Target, an IS110 family transposase from Vibrionaceae: MFKNPTIAIDLAKNSFQVCKMNRQGKIEYNRSINRKALIELLGKHEPVLVAMEACAGSHYWGRLARKHGHQVKVIQTRFVKGLQIKQKTDKNDANAIAIAAQLDQIQSCIVLTEEEQGLQSLHRVRSASRATNRFDEPN

Starting design, a minibinder of 66 residues: SSDEAAAKMVRVVGERAKKKMQEYRKSRGLSPNPEDEDDEEIKAEDAKMLRLIIMAVLIQYLQENQ

Here is the predicted structure of the unmutated complex.
């Protein structure tokens, strides 16, 4: 039994695969929804664990989920890819994120503030060889 | 029987985990066979990933058999 039900989101620009897994590990639903429906889901759903793969978009969705009282787990790409056991489909990718979210050995990436994300984007353009997700110049 | 079901689960999970570990190493440009690996940092990362893969395969196996 897992401690929390989980909503796993495979992020894209306009179409989001959402997999809800209950405390018993059963998939309650796994379907594609649009951006408006995702915003409404996060705003209306009771607090749960919201999981997603790390990407530029995960900072926005992580902040939004936290605003609505959800716990957030942002999972490094190497773990999501490493745990895609079945063939690569949207449903299987979202399920892989839900499963990875249950594994305590996988720590969440940091969700940046909007300001921090803007500063990180400037550093990425100026120094493509840097491999850090943290600001180098905290104020 | 529960003993036969448990034995099947161990065998299937083991086979799937081994296959996924080979695929994972190949995706990183490494030999599919973990025993070919001499780099101690890669060996340590492989061991961690294998444990995670085994747990993920087990969860998926249980989802299939609910």
């Amino acid at each position: 039994m897992f401690k929390n039900p989980t909503i796993a989101i495979d992020l894209a620009k306009n179409s989001f695969q959402v997999c809800k897994m209950n405390r018993q590990g059963k998939i309650e639903y796994n379907r594609s929804i649009n951006r408006k429906a995702l915003i409404e889901l996060l705003g209306k759903h009771e607090p749960v664990l919201v999981a997603m793969e790390a990407c530029a978009g995960s900072h926005y969705w992580g902040r939004l989920a936290r605003k609505h009282g959800h716990q957030v787990k942002v999972i490094q790409t190497r773990f999501v890819k490493g745990l895609q056991i079945k063939q690569k489909t949207d449903k299987n990718d979202a399920n892989a994120i839900a499963i990875a979210a249950q594994l305590d050995q996988i720590q969440s990436c940091i969700v940046l503030t909007e300001e921090e994300q803007g500063l990180q984007s400037l550093h990425r353009v100026r120094s493509a060889s840097r491999a850090t997700n943290r600001f180098d110049e905290p104020n | 029987s529960s003993d036969e079901a448990a034995a099947k689960m161990v065998r299937v999970v083991g086979e799937r985990a081994k296959k996924k570990m080979q695929e994972y190493r190949k995706s990183r440009g490494l030999s599919p066979n973990p025993e070919d690996e001499d780099d101690e940092e890669i060996k340590a990362e492989d061991a961690k990933m294998l444990r995670l893969i085994i747990m993920a395969v087990l969860i998926q196996y249980l989802q299939e058999n609910q």

The site centred on the target's helical stretch from Arg78 to Leu83 and the loop after it, Gln84 to Lys86. The binder's second helix ran across this stretch and also reached target Phe2, Gly25 to Ile27, Asn95, Ile99, Leu103, Gln105 and Ile106, while its first helix contributed Lys20. All structures and binding effects described here were computed, and none was measured.

## Round 1: M49E

Predicted binding after M49E was far worse than that of the starting design. Binder Met49 had rested against target Phe79, whereas the variant could not be placed reliably. A charged carboxylate was probably a poor partner for that aromatic ring. The starting sequence remained the working design.

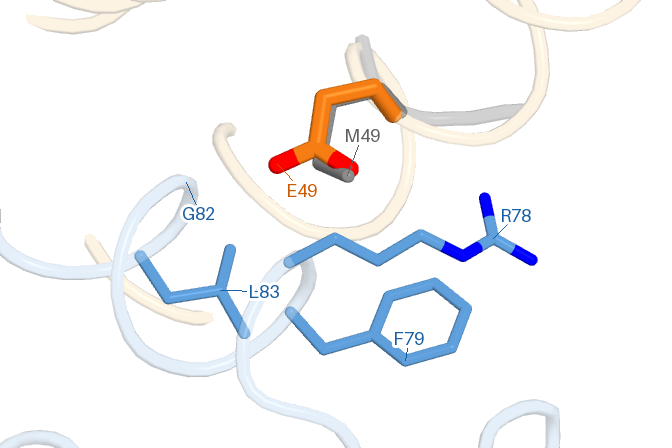
M49E is overlaid on the earlier pose near target Arg78 and Phe79, with the old side chain gray, the new one orange and target residues blue. Dashes in these pictures mark polar contacts in a single prediction; the text goes by what most predictions agree on, which may be fewer bonds.

## Round 2: Q60Y

Against the working design, Q60Y was predicted to be weaker. Binder Tyr60 kept the glutamine's contacts with target Ile85 and Lys86, reached Ile99 and hydrogen-bonded to the Leu83 backbone. Binder Met55 gained target Gln105, but binder Lys20 and Glu64 stopped packing against target Gln84 and Lys86, respectively. Accommodating the ring may have cost more than it returned.

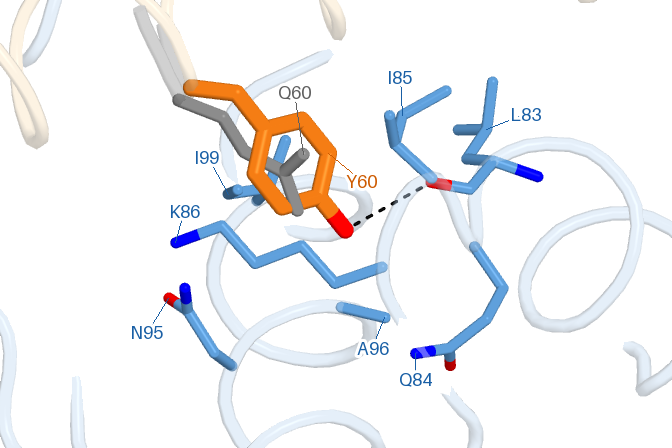
Q60Y is shown with target Leu83, Ile85, Lys86 and Ile99.

## Round 3: M49L+A56L

Grafting M49L+A56L onto the working design greatly loosened its predicted grip. Binder Met49 had lain against target Phe79 and binder Ala56 against target Leu83; the variant had no dependable placement. Leucine might have fitted worse than flexible methionine, or crowded the alanine's space, but the two effects could not be separated.

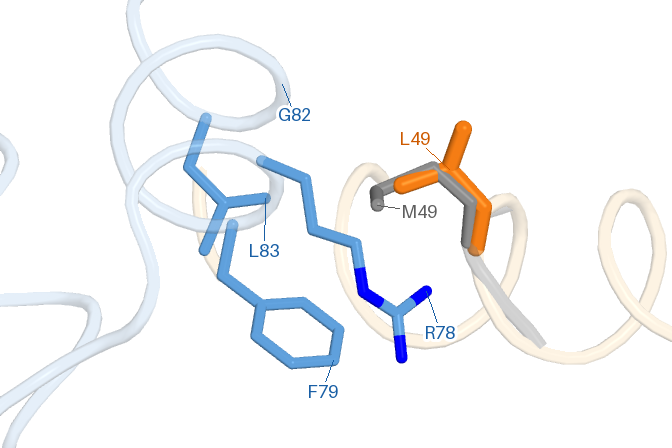
M49L is overlaid on the earlier pose beside target Phe79 and Leu83.

## Round 4: E45W

The E45W variant was predicted to be a much worse binder than the working design. Binder Glu45 had formed a salt bridge with target Arg78, which neutral, bulky tryptophan cannot do. No convincing complex emerged, suggesting that the charge pair mattered or that the ring did not fit.

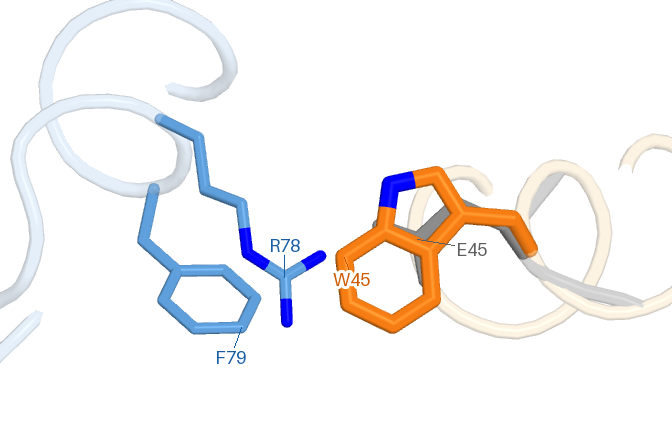
E45W is overlaid on the earlier pose beside target Arg78 and Phe79.

## Round 5: V57I

With V57I, the binder's predicted affinity rose. Both valine and isoleucine packed against target Ile85, and the extra carbon plausibly filled that hydrophobic contact better, although binder Lys20 lost its packing on target Gln84. V57I entered the working design.

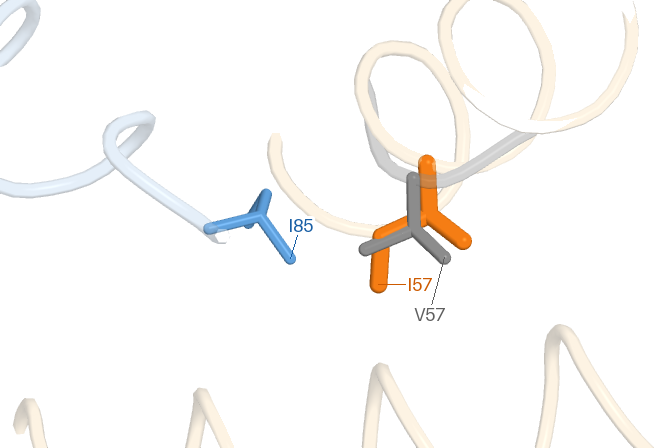
V57I is shown with target Ile85.

## Round 6: K20A+I59V

Modelled binding after K20A+I59V was far worse than that of the working design, and the binder's position became uncertain. Binder Lys20 had touched target Gly82 and Ile85 and hydrogen-bonded to the Gln84 backbone, while binder Ile59 had covered target Phe2 and Ile99. Both side chains shrank, and either loss could have been responsible.

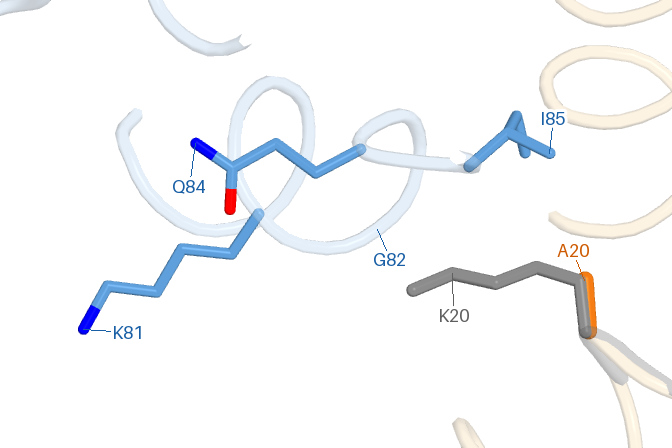
K20A is overlaid on the earlier pose near target Lys81, Gly82, Gln84 and Ile85.

## Round 7: I57M+Q63I

Set against the working design, I57M+Q63I was computed to be about equivalent. Binder Met57 still met target Ile85. Binder Ile63 traded glutamine's hydrogen bonds to target Asn95 and the Gly25 backbone for packing on Met21 and Ile99, keeping Ile27.

Elsewhere, binder Gln60 picked up a hydrogen bond to target Asn95 and binder Tyr24 reached target Gly82, while binder Lys20 and Gln60 left target Ile85. Gains and losses may have cancelled, and neither substitution was kept.

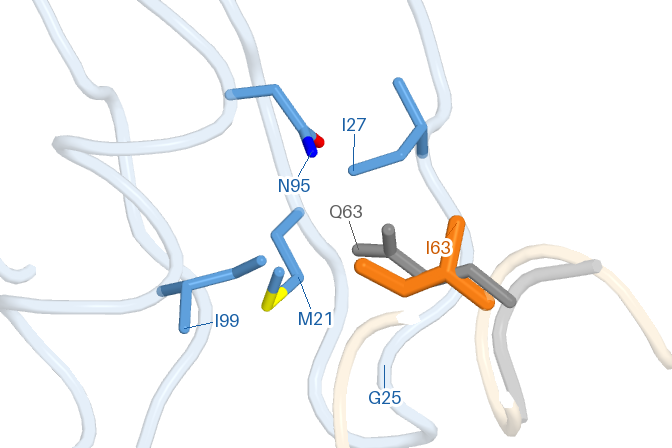
Q63I is shown with target Met21, Gly25, Ile27, Asn95 and Ile99.

## Round 8: L52W

Putting L52W into the working design severely weakened its predicted hold on the target. Binder Leu52 had nestled among target Phe79, Leu103, Gln105 and Ile106. Tryptophan gave no trustworthy arrangement, probably because its double ring was too large for this mostly hydrophobic pocket.

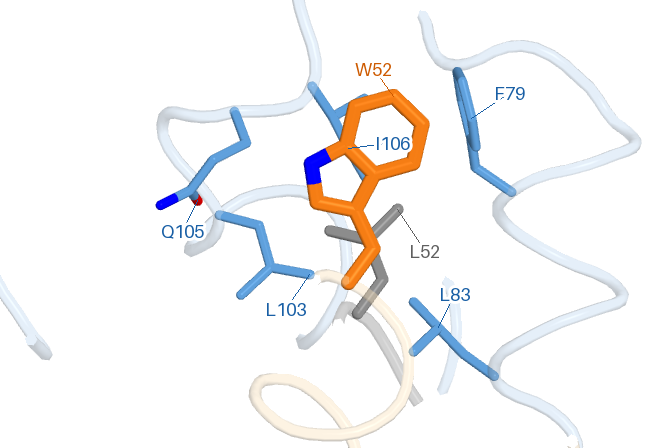
L52W is shown with target Phe79, Leu103, Gln105 and Ile106.

## Round 9: L52I+I59T

The L52I+I59T variant was modelled as a far worse binder than the working design and could not be positioned with confidence. It reshaped binder residue 52 in the target's Phe79 pocket and put a hydroxyl where binder Ile59 had met nonpolar target Phe2 and Ile99. Either could have spoiled the packing.

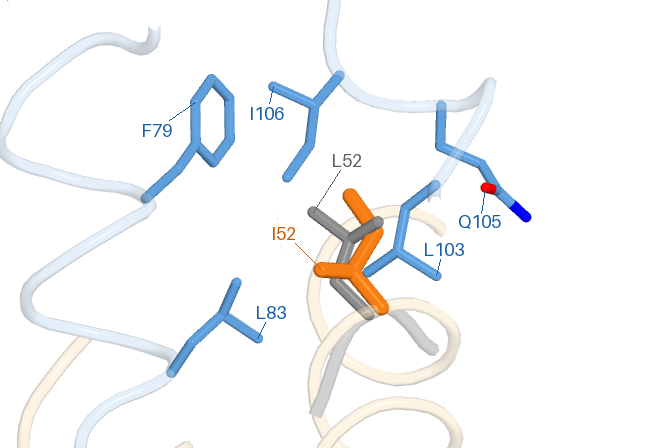
L52I is shown with target Phe79, Leu83, Leu103 and Ile106.

## Round 10: I53Q

With I53Q, the computed affinity went up. In the working design, binder Ile53 had only grazed target Gly82, Leu83 and Ile85. Glutamine packed against Leu83 and hydrogen-bonded to the Gly82 backbone, which binder Tyr24 now also touched. Glycine leaves its backbone accessible, so a long polar side chain plausibly suited this spot. I53Q joined V57I in the working design.

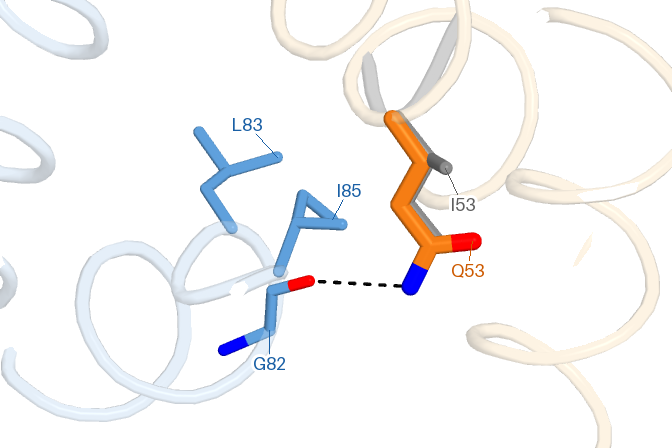
I53Q is shown with target Gly82, Leu83 and Ile85.

## Round 11: L52I

Predicted binding after L52I alone was far worse than that of the working design. Binder Ile52 kept target Phe79 and Ile106 and touched Leu83 and Gln105, but lost Leu103. Binder Gln53 stopped packing on target Leu83, and binder Lys20 lost its hydrogen bond to the target's Lys81 backbone. Isoleucine branches closer to the backbone than leucine, so shape apparently mattered even at equal size.

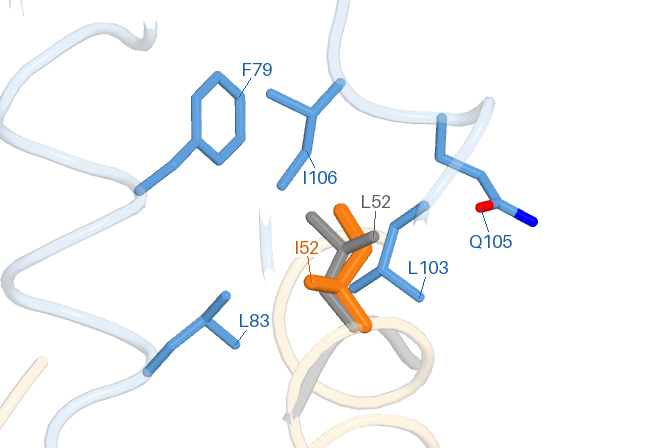
L52I is shown among target Phe79, Leu83, Leu103, Gln105 and Ile106.

## Round 12: Q53A

Compared with the working design, Q53A was predicted to be much weaker, with no reliable binding geometry. Alanine could neither supply binder Gln53's hydrogen bond to the target's Gly82 backbone nor match its reach toward Leu83, which probably explained the drop.

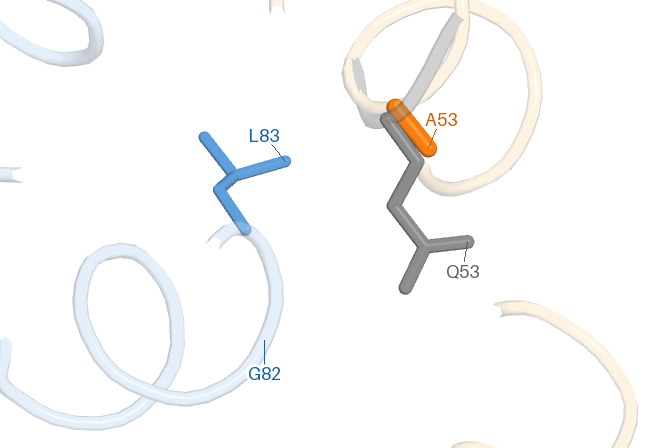
Q53A is shown with target Gly82 and Leu83.

## Round 13: K20T+E64D

Grafting K20T+E64D onto the working design improved its predicted grip. Binder Thr20 gave up lysine's hydrogen bonds to the backbone of target Lys81 and Gln84, and only brushed Gly82, Gln84 and Ile85. Binder Asp64 preserved the salt bridge to target Lys86.

Binder Arg16 now lay against target Ile85, binder Gln60 shifted from Ile85 to Lys86, and binder Met55 left target Leu103. The shorter side chains may have let their neighbours settle differently, but neither substitution could be credited alone. Both were carried forward.

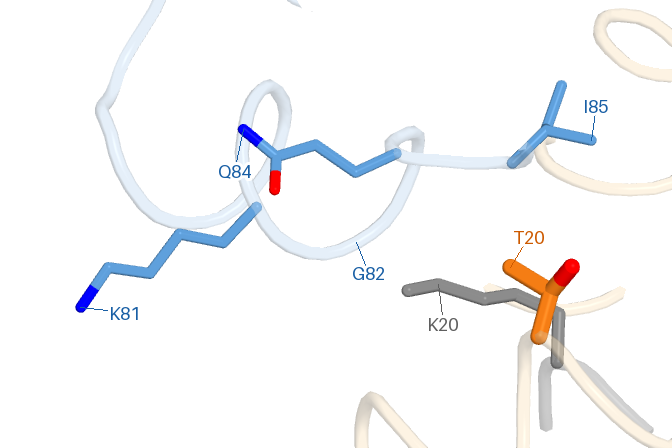
K20T is shown with target Lys81, Gly82, Gln84 and Ile85.

## Round 14: T20S

The T20S variant was predicted to be a worse binder than the working design. Binder Ser20 still skimmed target Gly82 and Ile85 but no longer Gln84, while binder Met55 regained target Leu103. Threonine's methyl group may have helped, though such faint contacts explained little.

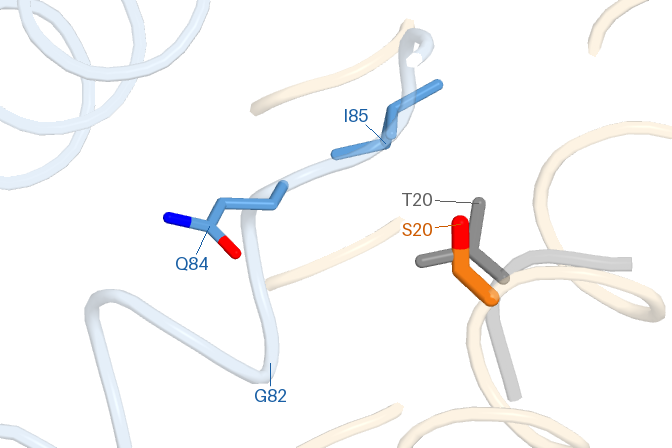
T20S is shown with target Gly82, Gln84 and Ile85.

## Round 15: L52F

With L52F, the modelled affinity fell. Binder Phe52 touched the same target residues as leucine: Phe79, Leu103, Gln105 and Ile106. Binder Met55 gained target Leu103, but binder Arg16 lost target Ile85. The pocket seemed to admit a flat ring while fitting leucine better.

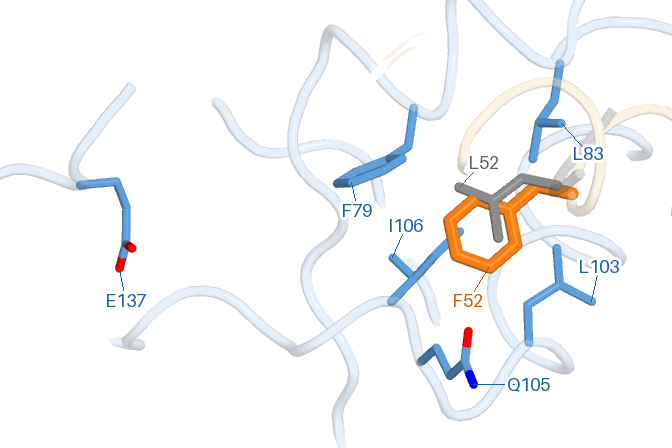
L52F is shown with target Phe79, Leu103, Gln105 and Ile106.

## Round 16: Q53I

Computed binding after Q53I, which restored the original residue, was far worse than that of the working design. Binder Ile53 packed on target Leu83 and binder Met55 gained target Leu103, but the hydrogen bond to the Gly82 backbone vanished. As with alanine, the result pointed to that bond as glutamine's main contribution.

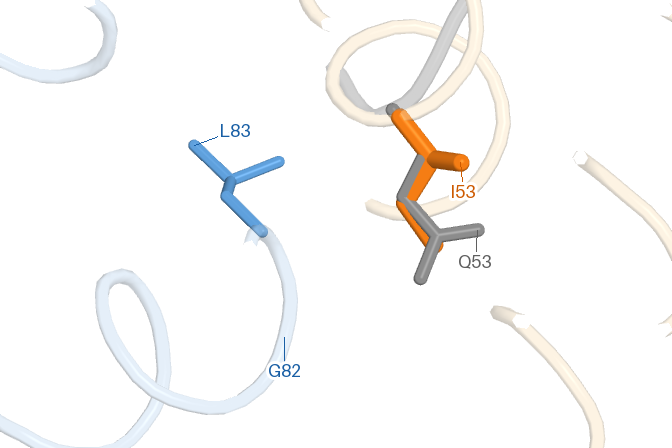
Q53I is shown with target Gly82 and Leu83.

## Round 17: K48E+L52E

Relative to the working design, K48E+L52E was predicted to be far weaker, and no credible complex formed in the model. Binder Lys48 had made no consistent contact with the target, whereas binder Leu52 had filled the pocket by target Phe79 and Leu103. Burying a charge there was the likelier problem, although the charge reversal at 48 could have contributed.

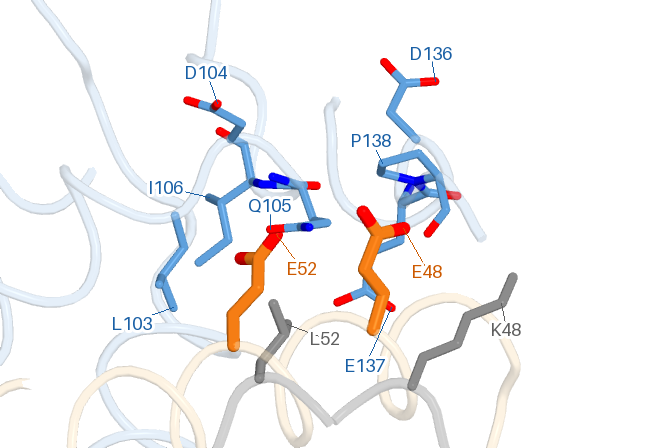
K48E and L52E are overlaid on the earlier pose near target Leu103, Asp104, Gln105, Ile106 and Glu137.

## Round 18: Q63H

Introducing Q63H into the working design greatly loosened its predicted grip. Binder His63 packed on target Gly25 and Lys26 and hydrogen-bonded to the Ile27 backbone, losing glutamine's bonds to Gly25 and Asn95. Binder Thr20 and Gln60 gained target Ile85, but binder Arg16, Gln53 and Gln60 lost packing on target Ile85, Leu83 and Ile99, respectively. Histidine apparently offered neither glutamine's hydrogen bonds nor the hydrophobic packing that isoleucine had provided instead.

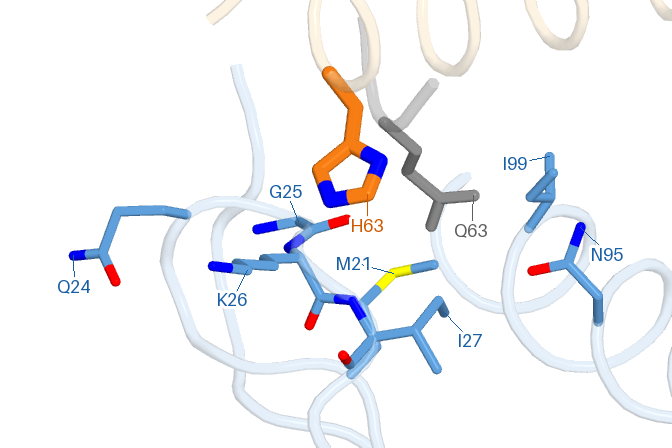
Q63H is shown with target Gly25, Lys26, Ile27 and Asn95.

## What the predictions favor

The best design came from round 13 and carried K20T+I53Q+V57I+E64D. It had a confidently modelled interface and was predicted to bind far better than the start.

Final design: SSDEAAAKMVRVVGERAKKTMQEYRKSRGLSPNPEDEDDEEIKAEDAKMLRLQIMAILIQYLQDNQ

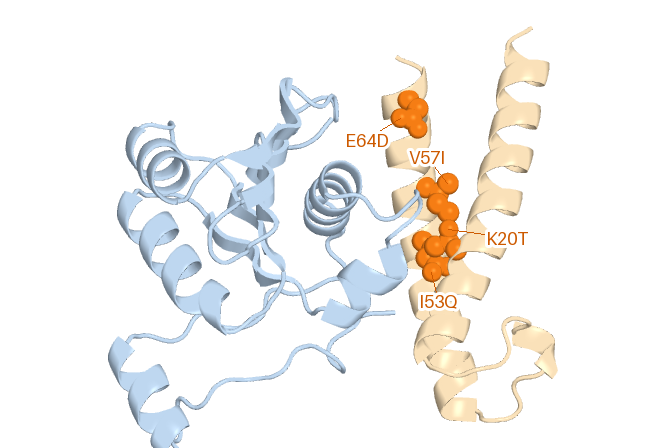
The final complex is shown with the target pale blue, the binder pale orange and the side chains that differ from the start as orange spheres.

The predictions favored a hydrophobic core on the binder's second helix: methionine at 49 against target Phe79, leucine at 52 among Phe79, Leu103 and Ile106, and isoleucine rather than valine at 57 against Ile85. Binder Ile59 covered target Phe2 and Ile99, though it was never changed alone.

Around that core, they favored well-placed polar groups: glutamine at binder position 53 for the target's Gly82 backbone, glutamine at 63 for Gly25 and Asn95, and acidic residues at 45 and 64 facing Arg78 and Lys86. Isoleucine at 63 was tolerated alongside I57M. On the first helix, threonine at 20 was favored over serine, and over lysine when paired with E64D.

The predictions argued against negative charge in the core, aromatic rings at binder positions 45, 52, 60 and 63, isoleucine at 52, and any residue at 53 unable to hydrogen-bond to the target's backbone.